Redesigning a minibinder against a glutamyl-tRNA reductase dimerisation domain

The target is a tetrapyrrole biosynthesis glutamyl-tRNA reductase dimerisation domain-containing protein from unclassified Acidobacteriota, and the sequence may be just one domain of it. Its site is almost entirely helical, with hydrophobic side chains interspersed among charged ones.

Target sequence: MRASLRVESMGSCRVSGVTAARMLQEGFARVGRAEMVRLRRKLAMLDAQQRAIVEGVVAHVVEALAADAVRLLATQPEQHVVDSVVHVFGLSAGDGER

Starting binder, 81 residues: MTEEEKEFLLDIIDDLAGRIFRRHASWIARFYERFLEPIEDGEDDDPGDRQERLERRERIAVRKVERAIETAYRGFMRWVA

Modelled complex:
């Protein structure tokens, strides 16, 4: 049984704390992947195990960096806190132009 | 794994972790400065005291990143050892 009862029928779609936490994790992971793309030629010189190690380090670092903000957002704070976190980390659609 | 391969791998890891740290540490420091918790209701905080609390929070963020890199690196060293 689904229990998703979040209100999302407002005139402007405000992001919930739970959704913002997911966006933050995905945004951090995206930054990690972008840095790996920057180094793609060096990464191509690695074998599969070595590349898996690098990916594991990146995932661990981005996860550790995001942990406190994700934990805060998971407590479902007030909307202005959520909005401010979204802006601080550049999670809004405006970030996509770069 | 040869010593040269280890150095190449570590150089990549250091580059990636350092870039990810610098980019995220700045954002996380601003997050801590603004939201980690409302700075305790210090009544008339001197600007210097507030600055010290903000710097401490930035150092906390830096240490968290350093520990994350160290933990991941330790796992890597265990794997290649």

All structures and binding outcomes here are computational estimates, and none has been measured. Each candidate is made from the best design so far, called the reference, and compared with it. Replacements are always in the binder.

Problem. Trp27, in the binder's first helix, rests against target Phe89. Classify the effect of W27V on predicted binding as increased, decreased, or unchanged.

Solution. Increased, and this candidate becomes the reference. Val27 still meets target Phe89, so the contacts do not explain the gain. A compact side chain may simply fit this spot more easily than a bulky indole.

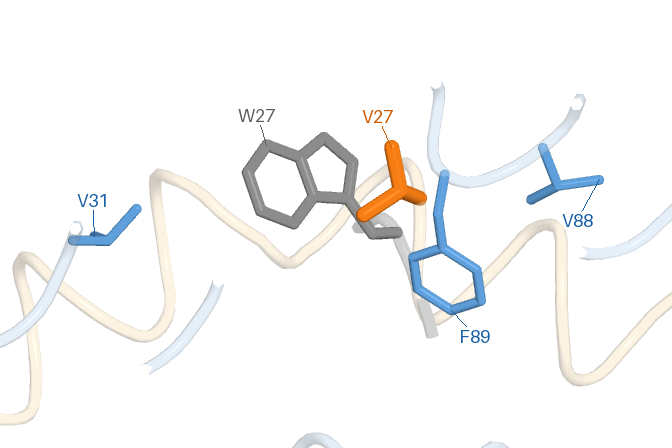
W27V beside target Val31, Val88 and Phe89, with the old side chain gray, the new one orange and target residues blue. These views use one predicted model apiece and draw its polar contacts as dashes; the discussion ignores those that don't recur across predictions.

Problem. In the binder's second helix, Arg57 has no consistent contact with the target, while Trp79 lies against target Ile53. Comment on whether R57K+W79L favours or disfavours predicted binding.

Solution. It does neither, and the reference stays. Lys57 also remains off the interface, and Leu79 only grazes target Gln49. The large ring near the binder's end appears dispensable.

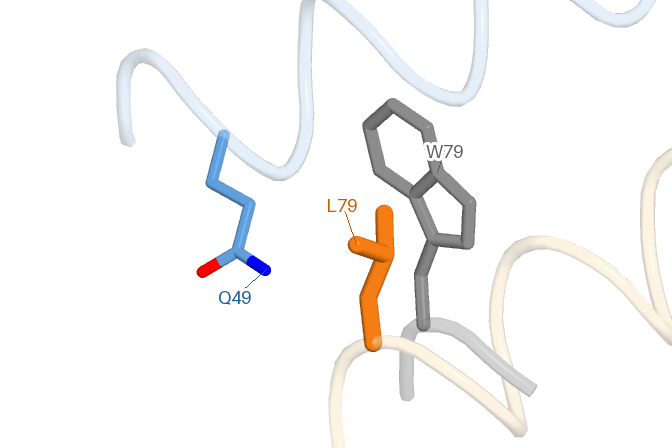
W79L near target Gln49, with the old binder laid onto the new pose.

Problem. Binder Phe8, in the first helix, sits against target Lys42, Met45 and Leu46. Choose one label for the predicted effect of F8Y: beneficial, detrimental, or neutral.

Solution. Neutral, so it is not kept. Tyr8 retains these neighbours and adds a hydrogen bond to the backbone of target Lys42. That bond may only repay the cost of taking the hydroxyl out of water.

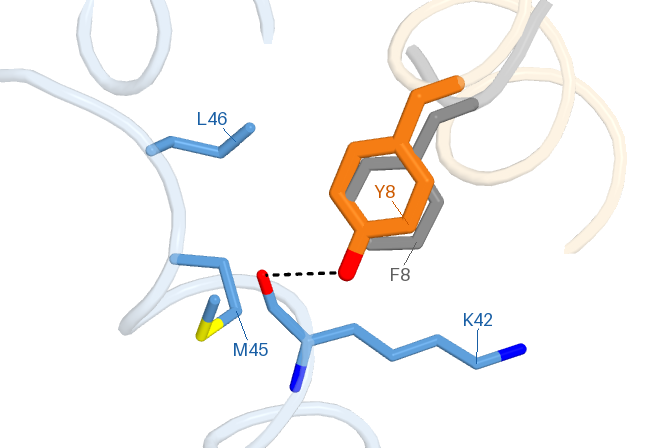
F8Y with target Lys42, Met45 and Leu46.

Problem. Binder His24, in the first helix, touches target Phe28, Val31 and Leu65. Can you tell whether H24L improves or worsens predicted binding?

Solution. Neither, and the reference stands. Leu24 keeps target Phe28 and Val31 but loses Leu65. Among other shifts, binder Asp15 switches its salt bridge from target Arg38 to Lys42. Greater hydrophobicity may be offset by the lost contact.

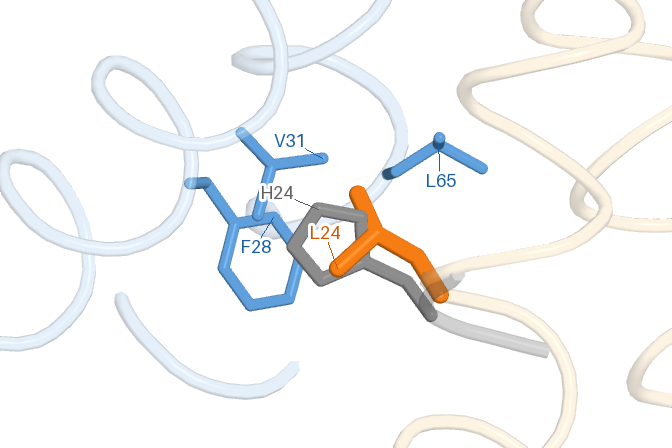
H24L with target Phe28, Val31 and Leu65.

Problem. Binder Gly75, in the second helix, makes no lasting target contact. State how G75Q alters the modelled interaction.

Solution. It leaves the interaction essentially unaltered and is dropped. Glutamine generally suits a helix better than glycine does, but Gln75 finds no stable partner on the target.

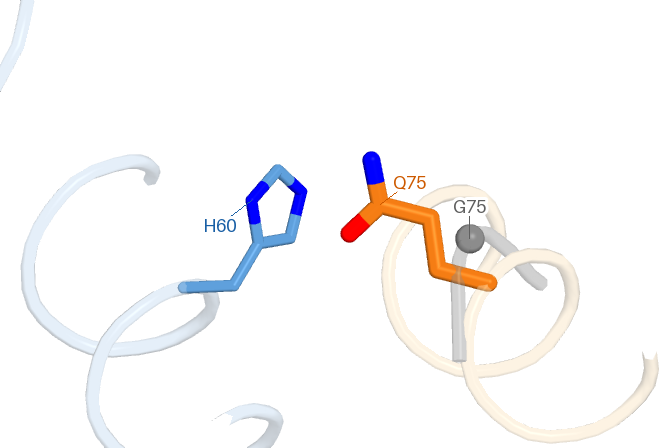
G75Q near target His60.

Problem. In the binder's first helix, Leu16 nestles among target Glu35, Met36, Leu39 and Val58, and Phe31 among target Asp68, Ala69, Leu72 and Phe89. Classify the effect of L16V+F31Y on predicted binding as increased, decreased, or unchanged.

Solution. Sharply decreased, and the pair is discarded. The binder can no longer be placed reliably, so new contacts are unknown. Valine could leave a gap, and tyrosine could push a hydroxyl into hydrophobic surroundings, but their effects cannot be separated.

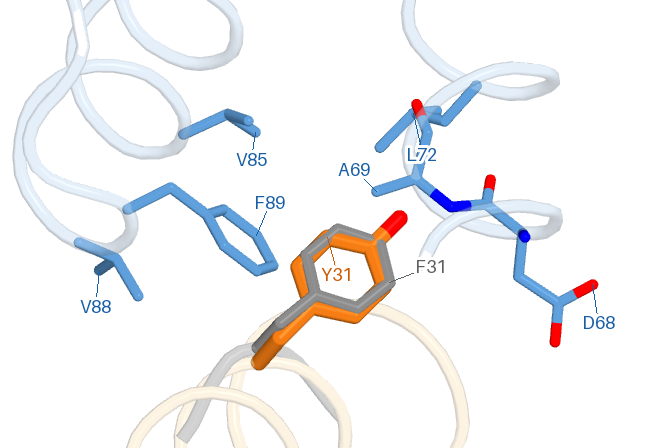
F31Y with target Asp68, Ala69, Leu72, Val85, Val88 and Phe89.

Problem. Binder Phe8 touches target Lys42, Met45 and Leu46, while binder Phe31 touches target Asp68, Ala69, Leu72 and Phe89. Comment on whether F8Y+F31W favours or disfavours predicted binding.

Solution. It strongly disfavours binding in the model and is rejected. Trp31 keeps the same neighbours, but Tyr8 loses target Lys42. Binder Arg19 also loses its salt bridge to target Glu35, and binder Phe35 its contact with target Ser84. Since F8Y alone is neutral, F31W is the likelier cause, perhaps because the larger ring disturbs a close fit.

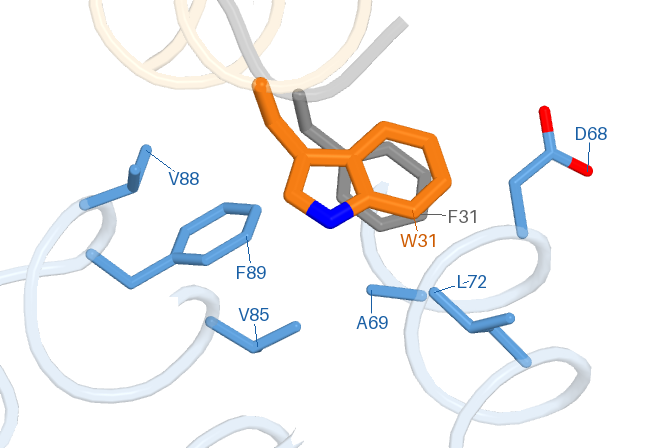
F31W with target Asp68, Ala69, Leu72, Val85, Val88 and Phe89.

Problem. In the reference, Phe76 of the binder's second helix lies against target Gly56. Choose one label for the predicted effect of F76L: beneficial, detrimental, or neutral.

Solution. Neutral, and Phe76 stays. Leu76 leans on target Ile53 instead, suggesting that this stretch accepts either an aromatic or an aliphatic group.

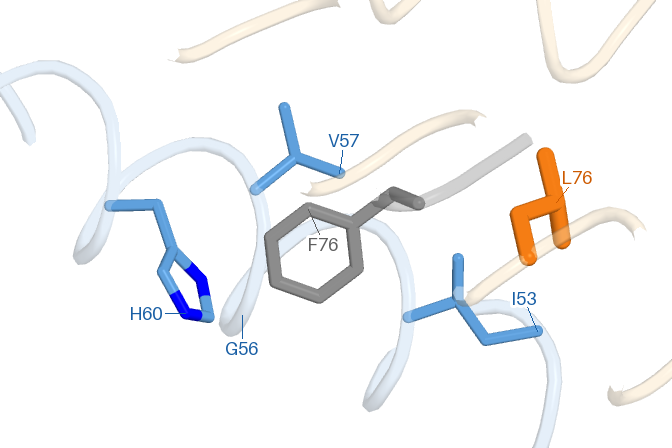
F76L with target Ile53, Gly56, Val57 and His60.

Problem. Binder Leu36, in the first helix, has no regular partner on the target. Can you tell whether L36I improves or worsens predicted binding?

Solution. Neither; it looks neutral and is set aside. Ile36 likewise stays out of contact, although binder Thr71 now meets target His60. Exchanging isomers here probably changes little that the target encounters.

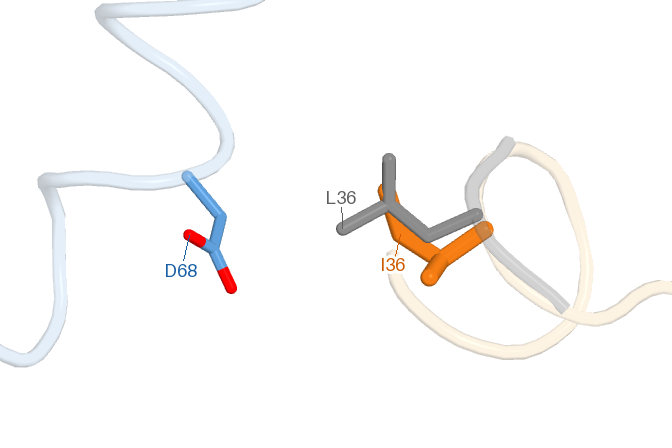
L36I near target Asp68.

Problem. In the binder's first helix, Ile13 contacts target Val57, and Val27 contacts target Phe89. State how I13Y+V27M alters the modelled interaction.

Solution. The interaction is diminished, so the reference stays. Tyr13 and Met27 keep those partners, and binder Ile12 even gains target Leu43, so the contacts offer no clear explanation. Both side chains grow and either might crowd the interface, which at position 27 would agree with the earlier preference for valine over tryptophan.

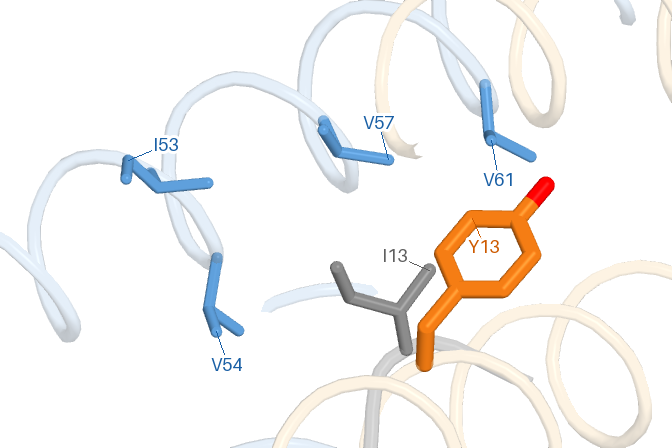
I13Y with target Ile53, Val54, Val57 and Val61.

Problem. Met1, in the binder's opening loop, brushes target Gln50, while binder Phe31 sits among target Asp68, Ala69, Leu72 and Phe89. Classify the effect of M1L+F31R on predicted binding as increased, decreased, or unchanged.

Solution. Greatly decreased, and neither replacement is kept. No trustworthy arrangement of the complex emerges. Putting a charge into a largely hydrophobic patch is a more plausible cause than altering the terminus, though neither change is tested alone.

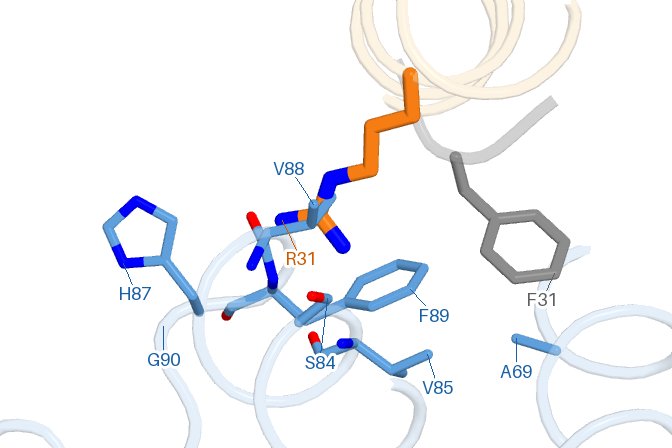
F31R near target Ala69, Val85, Val88 and Phe89, with the variant laid onto the earlier design's pose.

Problem. In the binder's first helix, Glu5 grazes target Gln50. Binder Arg19 forms a salt bridge with target Glu35 and also lies against the like-charged target Arg38. Comment on whether E5S+R19F favours or disfavours predicted binding.

Solution. It heavily disfavours predicted binding and is discarded. The binder's placement becomes too uncertain to read contacts from. A rigid hydrophobic ring may sit poorly between charged residues, or serine may weaken the start of the helix.

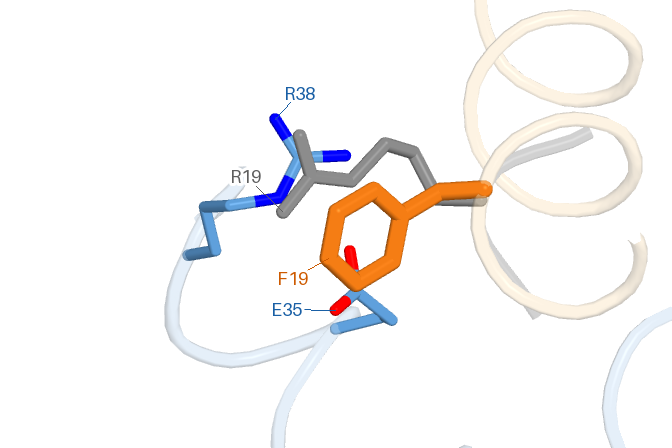
R19F with target Glu35 and Arg38.

Problem. Binder Arg34, in the first helix, rests on target Val88. Choose one label for the predicted effect of R34K: beneficial, detrimental, or neutral.

Solution. Neutral, leaving the reference as it is. Lys34 preserves both the charge and the contact, probably because its hydrocarbon stem can cover a valine much as arginine's does.

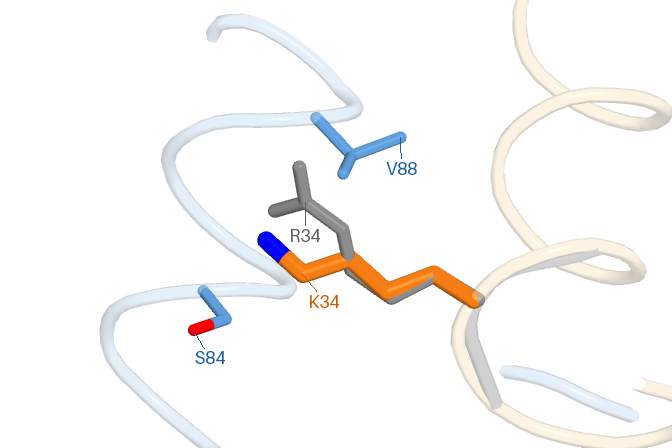
R34K with target Ser84 and Val88.

Problem. Binder Glu5 lightly touches target Gln50, and binder Arg19 pairs with target Glu35 while lying close to target Arg38. Can you tell whether E5D+R19Q improves or worsens predicted binding?

Solution. Neither, and it is not adopted. Asp5 still grazes target Gln50. Gln19 touches target Glu35 without a salt bridge, and binder Arg23 stops lying against that glutamate. The Arg19 bridge thus seems dispensable, perhaps because repulsion from target Arg38 disappears with it. Losing that bridge is unlikely by itself to explain the E5S+R19F result.

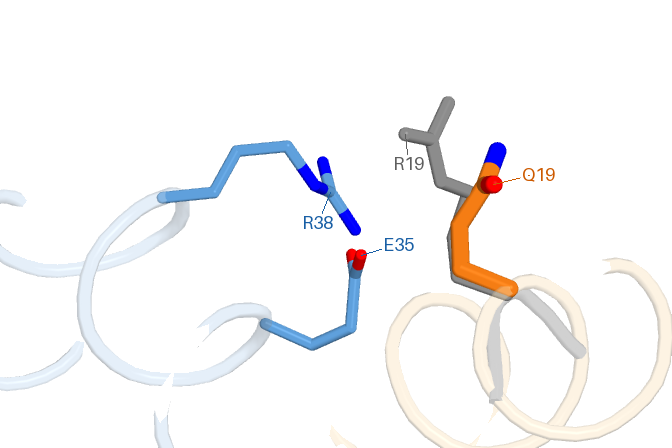
R19Q with target Glu35 and Arg38.

Problem. Binder Ala72, in the second helix, touches target His60. State how A72Q alters the modelled interaction.

Solution. Its predicted strength is about the same, so Ala72 stays. Gln72 hydrogen-bonds to target His60 and meets Gly56 and Val57, while binder Phe35 loses target Val81. The gains may be balanced by that loss and the cost of immobilising a flexible side chain.

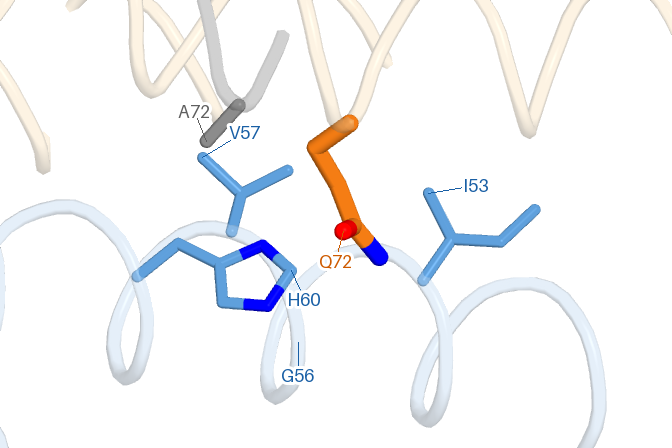
A72Q with target Ile53, Gly56, Val57 and His60, with the old binder laid onto the new pose.

Problem. Binder Arg34 lies against target Val88. Classify the effect of R34L on predicted binding as increased, decreased, or unchanged.

Solution. Unchanged, and arginine is retained. Leu34 only just reaches target Val88. Together with R34K, this suggests that neither the charge nor this contact contributes much.

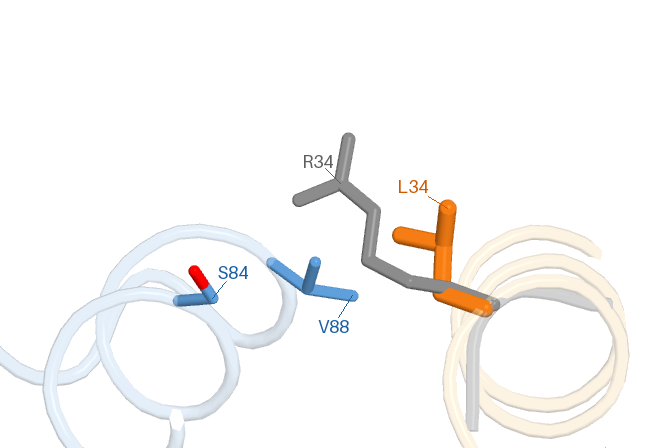
R34L with target Ser84 and Val88.

Problem. Binder Leu36 does not consistently reach the target. Comment on whether L36Y favours or disfavours predicted binding.

Solution. It does neither and is left out. Tyr36 extends to target Asp68, lying against it and hydrogen-bonding to its backbone. Such a peripheral bond may be worth little more than the bonds to water it displaces.

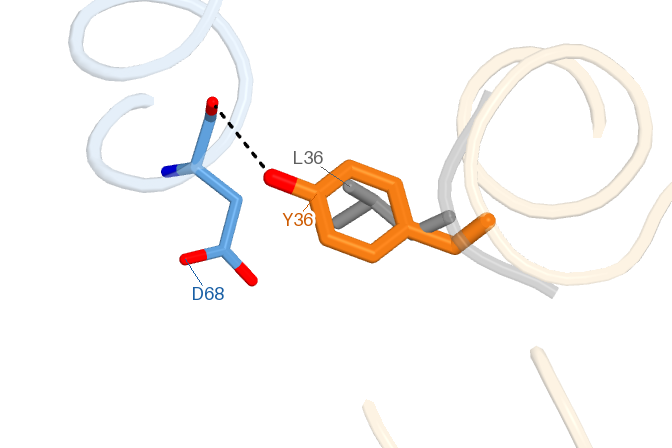
L36Y with target Asp68.

Problem. Neither Pro38, in the binder's first helix, nor Ala61, in its second, makes lasting contact with the target. Choose one label for the predicted effect of P38D+A61L: beneficial, detrimental, or neutral.

Solution. Strongly beneficial, and this candidate becomes the reference. Asp38 touches target Leu72, and Leu61 reaches target Leu65. Binder Val27 gains target Val88 and binder Phe76 gains target Ala52, while binder Leu9 loses target Gln50. Leucine plausibly extends the hydrophobic interface, and removing proline may let the first helix settle better. Neither replacement can be credited alone.

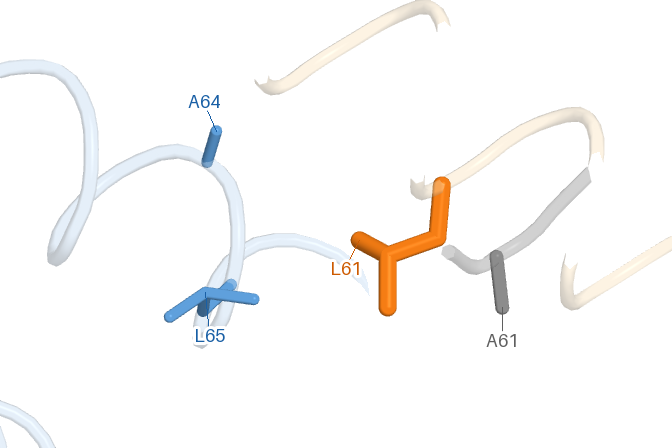
A61L with target Ala64 and Leu65, with the old binder laid onto the new pose.

The best design overall carries W27V+P38D+A61L. It is predicted to bind far better than the starting binder, with a confidently modelled interface.

Final sequence: MTEEEKEFLLDIIDDLAGRIFRRHASVIARFYERFLEDIEDGEDDDPGDRQERLERRERILVRKVERAIETAYRGFMRWVA

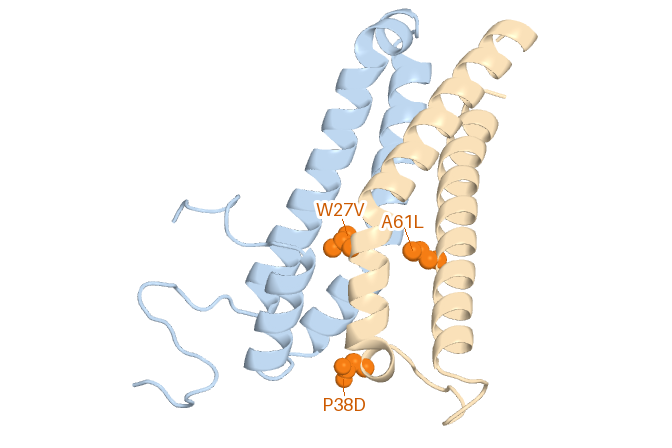
The final complex, with the target pale blue, the binder pale orange and side chains that differ from the start as orange spheres.

The predictions favour a long hydrophobic face matched closely to the target's helices. Binder Phe8, Ile12, Ile13, Leu16 and Ile20 cover target Leu46, Val54, Val57, Leu39 and Val58, while binder Phe31 and Phe35 cover the region around target Leu72, Val85 and Phe89. Phenylalanine looks safest at binder position 31, since every candidate replacing it fares far worse, though each also carries another change. Compact valine is favoured at position 27, and so is aspartate at 38 combined with leucine at 61, which joins binder Phe21, Ile28 and Val65 around target Leu65.

Polar partners accompany this face in the model: binder Asp11 with target Lys42, Asp15 with target Arg38, Arg19 and Arg23 with target Glu35, and Tyr32 and Lys64 with target Asp68. Binder position 19 appears to tolerate an uncharged polar side chain, and added hydrogen bonds from positions 8, 36 and 72 bring no predicted gain. On the evidence of paired replacements, the predictions counsel against extra bulk or polarity at binder position 31, shrinking Leu16, enlarging Ile13 or Val27, and placing a hydrophobic ring between target Glu35 and Arg38.